Scientist: The target is the limonene-1,2-epoxide hydrolase domain-containing protein from Segniliparus rugosus: MTLSSVPTESRAEPKDVVLDLLQALHDFDQAAVDLLDDQIEYVNVSASKVRGALAKRGVSAFLAFGARRRWLGFDIALINVAQDGDVVLTERLDALRIGPFVAQFWVIGRFEVKNGRITVWRDYFDYLNGFVGLLRGVLGVAVPALRPKQTHQIPQLSH

The starting design is an 88-residue minibinder: DDDLREIIEVLKKFLFLILKAIENGGGGDVDVDEDDPFDPDEDDVFKYLYFALYNSLSPEMKFFIAFALLVVLVVVEFEEEEEERRRR

Folding the sequences together gives this model.
Amino acid sequence: MTLSSVPTESRAEPKDVVLDLLQALHDFDQAAVDLLDDQIEYVNVSASKVRGALAKRGVSAFLAFGARRRWLGFDIALINVAQDGDVVLTERLDALRIGPFVAQFWVIGRFEVKNGRITVWRDYFDYLNGFVGLLRGVLGVAVPALRPKQTHQIPQLSH
Amino acid sequence: DDDLREIIEVLKKFLFLILKAIENGGGGDVDVDEDDPFDPDEDDVFKYLYFALYNSLSPEMKFFIAFALLVVLVVVEFEEEEEERRRR
Repeated sequence: MTLSSVPTESRAEPKDVVLDLLQALHDFDQAAVDLLDDQIEYVNVSASKVRGALAKRGVSAFLAFGARRRWLGFDIALINVAQDGDVVLTERLDALRIGPFVAQFWVIGRFEVKNGRITVWRDYFDYLNGFVGLLRGVLGVAVPALRPKQTHQIPQLSH
Repeated sequence: DDDLREIIEVLKKFLFLILKAIENGGGGDVDVDEDDPFDPDEDDVFKYLYFALYNSLSPEMKFFIAFALLVVLVVVEFEEEEEERRRR
């Protein structure tokens, strides 16, 4: 692909950048790391904040690990996305699959995008939903009918 | 078979890390060198996983995750043993 023939100053909306990130995570594609600003703040509300190179290395390691293992999956069902200037809000169902174990969580994400790169990635989790998601995942190992029926669904944007 | 064996090994490493994080009581720093030349491979994922576990989760959640991992390991190992029996 010859990206040099595409105007780089063009219409990459903040929303498009975030959706590209989410798709690249599912694909275990290192391109996801390129969408993260070098000074990114990654925040799990009520838990941790990781920034800069440490955050990017963590994402890169996860992607490298998953790219080589067919039993590991990360699926994202986008329920809603909204953009206000440089801010993008997402409502998602995220699911991590490790063989028969599938843990599904409801997530609200707030992203800030500058110059085509994500500078803030803040995920909001409900801890009760998180606990139930883990519990359902455990039960689903023994009882396959209880496993979340999660598909990956990120709308492809028109350009 | 090979996927199930690898899953078991990975889950055992994860269980070890969460138990280590529980034993240490949280709140301490994980030694992750920001200047370290980083070339991602599978060993590095466990380093960042331990960092997240140690710094991010309440003790109650660490306990639930450890319990969940133990249950999953027991079931997956049982399924591996049943699969082995059927091949005969």

What is the site like?

Colleague: It is largely hydrophobic. Target residues Leu54, Ala61 and Phe65 form one helical surface, with Trp71 on a following loop and Arg57, Arg68, Arg69 and Arg70 supplying positive charge. Another surface runs from Tyr127 to Val141, near Pro100 and Phe101. All structures and effects on binding here come from computation, with no experiment behind them.

Scientist: What does binder Asp44 to Glu do? The aspartate, in helix 2, only grazes target Ala61.

Colleague: It is predicted to be tolerated. Glutamate also just grazes Ala61, so the extra length probably finds nothing useful. The starting design remains the running best.

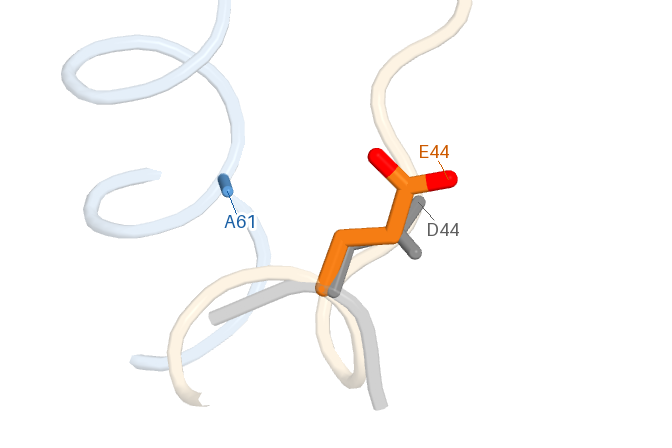
Asp44 to Glu beside target Ala61, with the old side chain gray, the new one orange and target residues blue. Throughout, dashed lines are the polar contacts of just the one model drawn; some don't hold up in repeat predictions, and the text doesn't count them.

Scientist: And binder Glu42 to Arg? This loop glutamate lies against target Phe65 and forms a salt bridge with Arg69.

Colleague: Predicted binding is about the same, so the edit is dropped. Arginine gives up those contacts and merely brushes target Ala61 and Ala64. That salt bridge appears dispensable.

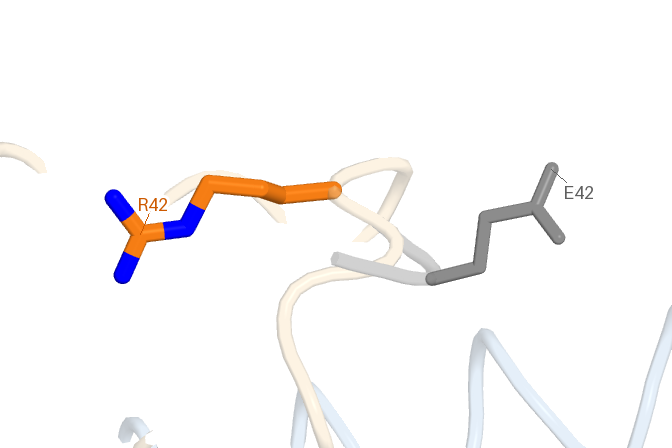
Glu42 to Arg, with the old binder laid onto the new pose and no target residue near enough to draw.

Scientist: In helix 1, binder Val10 rests against target Phe65 and Trp71. What about Val10 to Leu?

Colleague: That is expected to hurt. Leucine keeps both partners and reaches target Ile98, but binder Phe51 loses target Leu54, and binder Val75 loses target Ala142. The larger side chain may disturb how the rest of the binder sits.

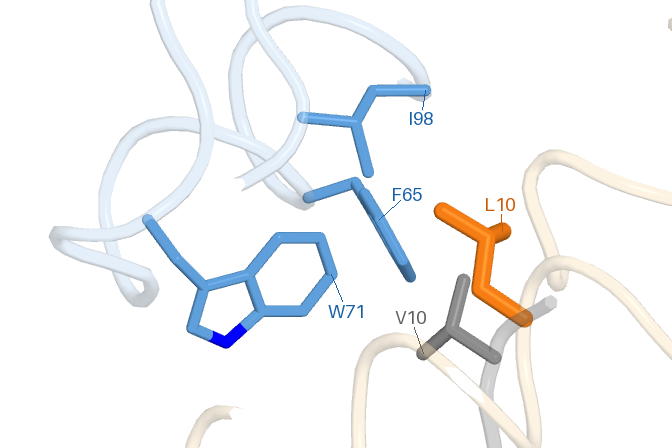
Val10 to Leu among target Phe65, Trp71 and Ile98.

Scientist: How does binder Ser56 to Ile fare? The serine sits in a loop, touching target Ser48.

Colleague: The design is about as likely to bind, by the model, and is set aside. Isoleucine meets target Asn44 and Ala47 instead, apparently an even trade.

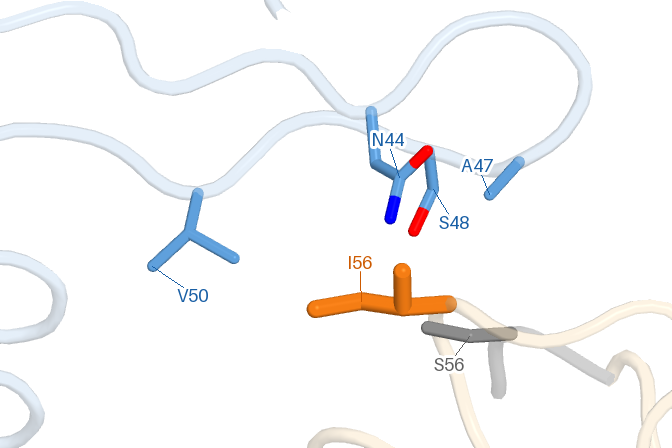
Ser56 to Ile near target Asn44, Ala47, Ser48 and Val50.

Scientist: Binder Val72, in helix 3, contacts target Phe101, Val138 and Val141. What comes of Val72 to Ile?

Colleague: The model calls it neutral, and we stay with the starting design. Isoleucine has the same partners, so either branched hydrophobic side chain seems to serve.

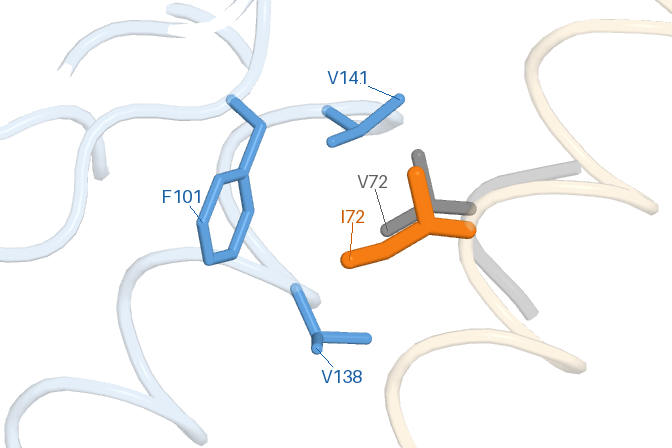
Val72 to Ile with target Phe101, Val138 and Val141.

Scientist: Farther along that helix, binder Glu79 hardly reaches target Val141. What about Glu79 to Leu?

Colleague: This edit is predicted to strengthen binding, and the design becomes the running best. Leucine settles against target Pro100, whose nonpolar ring plausibly suits it better than a carboxylate. The binder also repositions: its Glu60 and Phe64 reach target Tyr127, while its Val72 leaves target Phe101 and Val138. Some of the benefit may come from that rearrangement.

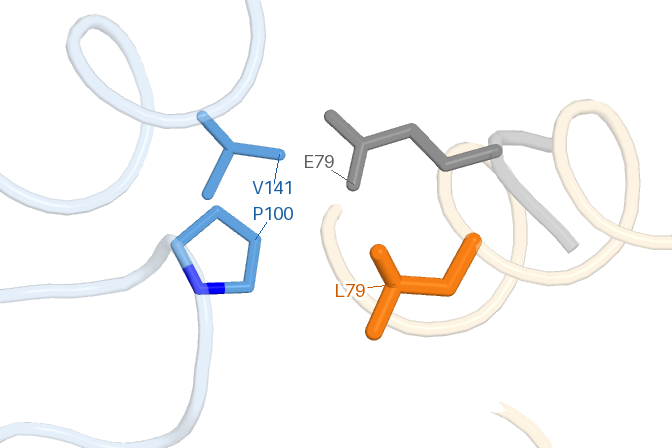
Glu79 to Leu near target Pro100 and Val141, with the old binder laid onto the new pose.

Scientist: In the same helix, binder Val74 now lies against target Val138. What does Val74 to Phe do?

Colleague: It is predicted to be damaging. The ring finds no lasting partner, the binder moves, and its Glu60 and Phe64 lose target Tyr127. Phenylalanine is probably too bulky for the space valine occupies.

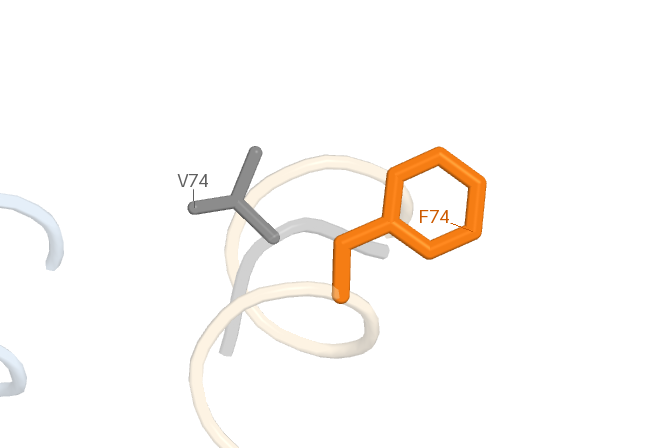
Val74 to Phe, with the old binder laid onto the new pose and no target residue near enough to draw.

Scientist: Take binder Val10 to Ala together with Glu34 to Gly. Val10 touches target Phe65 and Trp71, while Glu34, in a loop, has no stable partner in the running best.

Colleague: The pair is expected to hurt. Alanine keeps Trp71 but loses Phe65, and glycine makes no lasting contact. Given the leucine result, valine may be a good size for position 10, though glycine could also be loosening the loop.

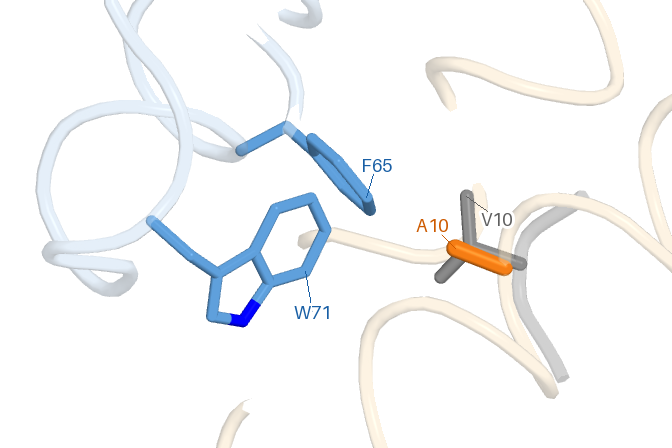
Val10 to Ala beside target Phe65 and Trp71.

Scientist: Binder Val45, in helix 2, sits against target Ala61 and Phe65. How about Val45 to Phe?

Colleague: That design is more likely to bind, by the model, and takes over as the running best, keeping Leu79. The ring holds both partners and adds target Phe62. There seems to be room here for a large side chain among aromatic neighbors.

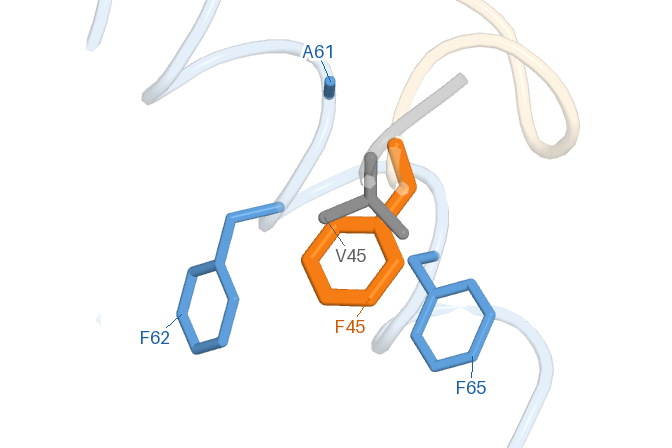
Val45 to Phe with target Ala61, Phe62 and Phe65.

Scientist: What about binder Asp3 to Trp with Val32 to Met? Asp3, in helix 1, touches target Trp71, and the loop residue Val32 touches target Leu54 and Arg57.

Colleague: Together they are predicted to weaken binding. The new tryptophan still meets only Trp71, methionine has no consistent partner, and the binder sits differently. Losing the valine's contacts is a plausible cause, but neither edit is tested alone.

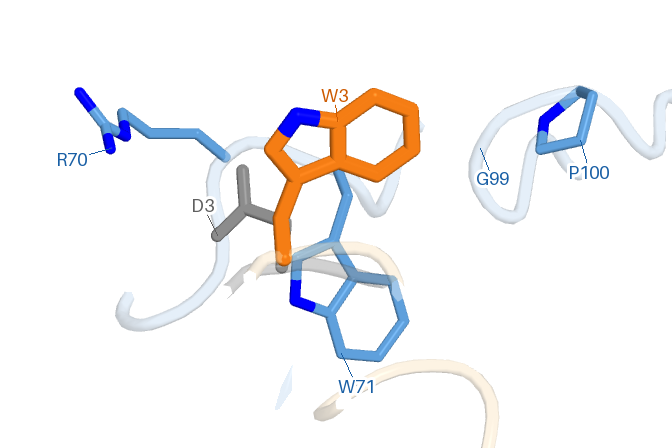
Asp3 to Trp near target Arg70, Trp71, Gly99 and Pro100.

Scientist: And binder Phe51 to Leu with Leu79 to Gln? Phe51, in helix 2, leans on target Leu54, and Leu79 on target Pro100.

Colleague: By the model, this design is less likely to bind. Leu51 loses the target, and Gln79 trades Pro100 for a hydrogen bond to the backbone of target Val141 as the binder resettles. New polar contacts apparently fail to replace the hydrophobic ones, though either edit could be responsible.

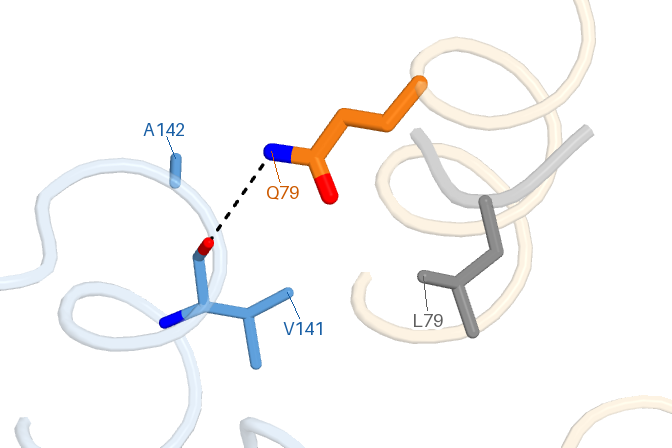
Leu79 to Gln near target Val141 and Ala142, with the old binder laid onto the new pose.

Scientist: What happens with binder Phe51 to Asp alone, starting again from that contact with target Leu54?

Colleague: Weaker binding is predicted. Aspartate holds no lasting contact, the binder changes position, and its Val32 also loses Leu54. Both replacements at position 51 come with those losses, suggesting that the ring helps organize this region.

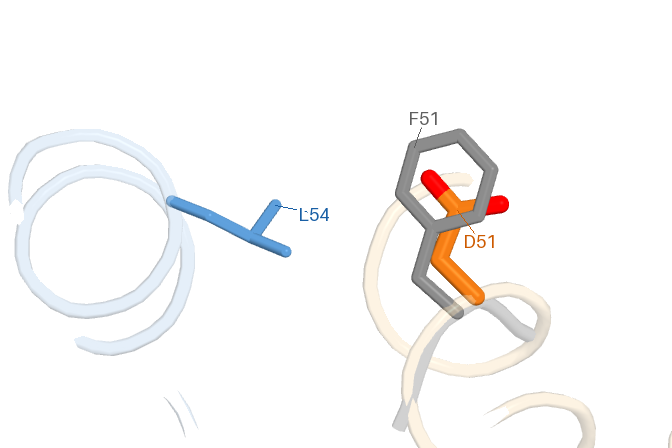
Phe51 to Asp beside target Leu54.

Scientist: Consider binder Glu6 to Asp with Phe45 to Gly. Glu6, in helix 1, makes a salt bridge to target Arg69 and a hydrogen bond to Trp71. Phe45 contacts target Ala61, Phe62 and Phe65.

Colleague: This combination is predicted to be severely damaging. The shorter aspartate keeps Trp71 but loses Arg69, glycine only skims Ala61, and the binder is displaced. Removing the ring probably leaves a hydrophobic gap, and glycine may destabilize helix 2, but the lost salt bridge could contribute too.

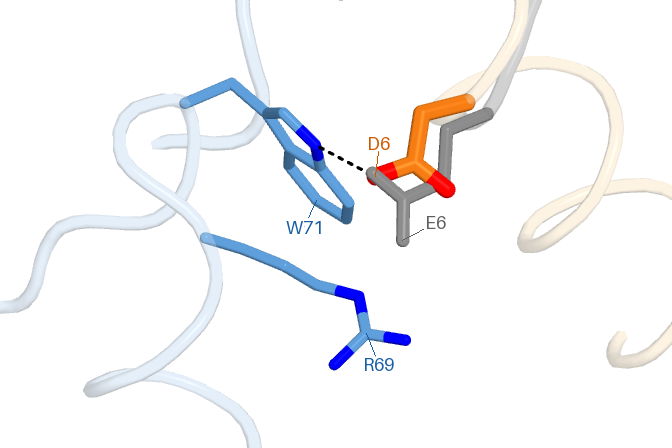
Glu6 to Asp with target Arg69 and Trp71.

Scientist: What of binder Asp36 to Tyr with Phe78 to Val? Asp36, in a loop, has a backbone hydrogen bond with target Arg57. Phe78, in helix 3, touches target Val141 and Ala142.

Colleague: The pair is predicted to be advantageous, and both edits enter the running best. Tyrosine has no stable partner and valine keeps only Val141, so their own contacts don't explain it. Elsewhere, binder Asp43 gains target Phe65 and salt bridges to Arg68 and Arg69, while binder Glu42 loses its Arg69 bridge and Phe51 leaves target Leu54. The loop may now present its charge better, but neither edit can be credited individually.

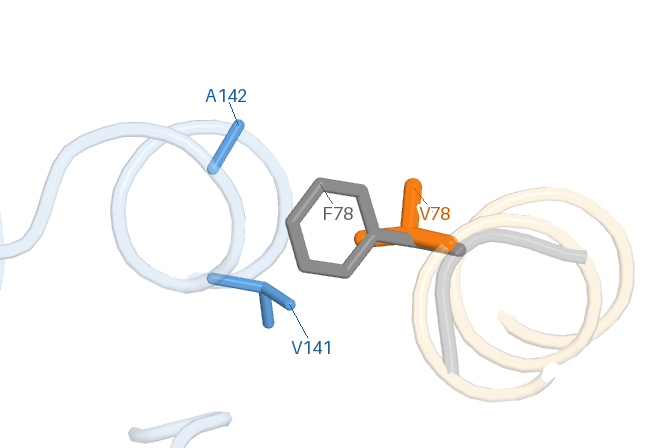
Phe78 to Val near target Val141 and Ala142.

Scientist: Binder Tyr48, in helix 2, lies across target Leu54, Arg57, Gly58 and Ala61. What does Tyr48 to Trp do?

Colleague: It is expected to hurt. Tryptophan keeps Leu54 and Gly58 and hydrogen-bonds to the Leu54 backbone, but loses Arg57 and Ala61. Tyrosine's shape probably matches this stretch of helix better.

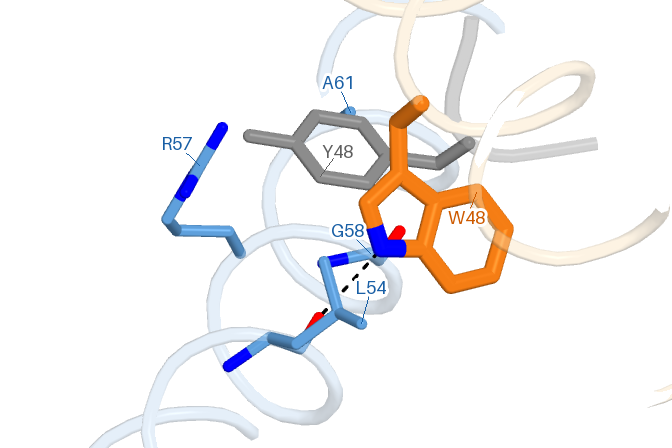
Tyr48 to Trp with target Leu54, Arg57, Gly58 and Ala61.

Scientist: And binder Asn55 to His? The asparagine, also in helix 2, just brushes target Ala47 and Ser48.

Colleague: The model predicts weaker binding. Histidine brushes the same residues, so local contacts offer no explanation. The cost may be indirect, since binder Asp43 loses its bridge to target Arg69 and binder Glu60 loses target Tyr127.

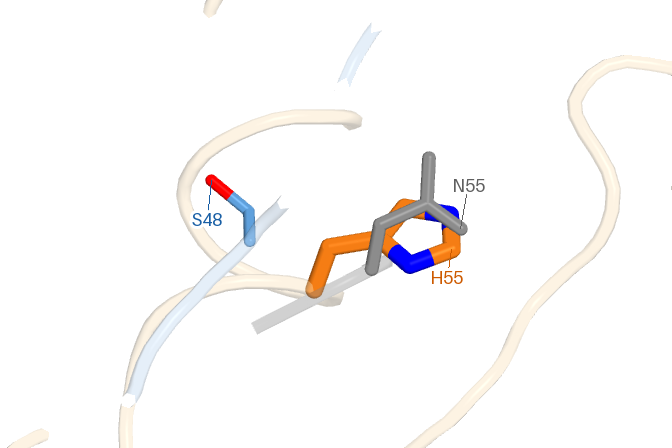
Asn55 to His beside target Ser48.

Scientist: Which design is best overall?

Colleague: The one carrying Asp36 to Tyr, Val45 to Phe, Phe78 to Val and Glu79 to Leu. It is predicted to bind far better than the start, and its modelled interface is confident: DDDLREIIEVLKKFLFLILKAIENGGGGDVDVDEDYPFDPDEDDFFKYLYFALYNSLSPEMKFFIAFALLVVLVVVEVLEEEEERRRR

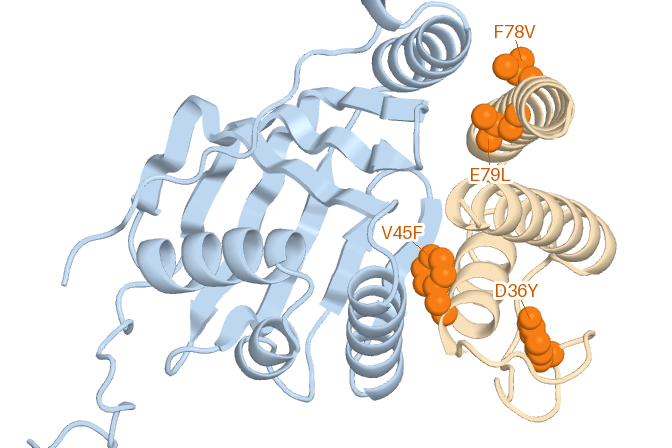
The final complex, with the target pale blue, the binder pale orange and side chains that differ from the start as orange spheres.

Scientist: So what does this target want from a binder?

Colleague: The predictions favor hydrophobic side chains sized to each spot. On the binder, that means Phe45 against target Phe62 and Phe65, Tyr48 along target Leu54 to Ala61, Val10 beside target Trp71, and Leu79 at target Pro100. In helix 3, binder Phe64, Phe67 and the valines at 71, 74, 75 and 78 cover the target's Tyr127 to Val141 surface. Acidic binder residues Asp3, Glu6 and Asp43 pair with the target's Arg68 to Arg70 cluster, though their individual worth is untested.

The predictions argue against extra bulk at binder positions 10, 48 and 74, histidine at 55 and aspartate at 51. Glycine at 45 and glutamine at 79 are also suspect, although each appears only alongside another edit.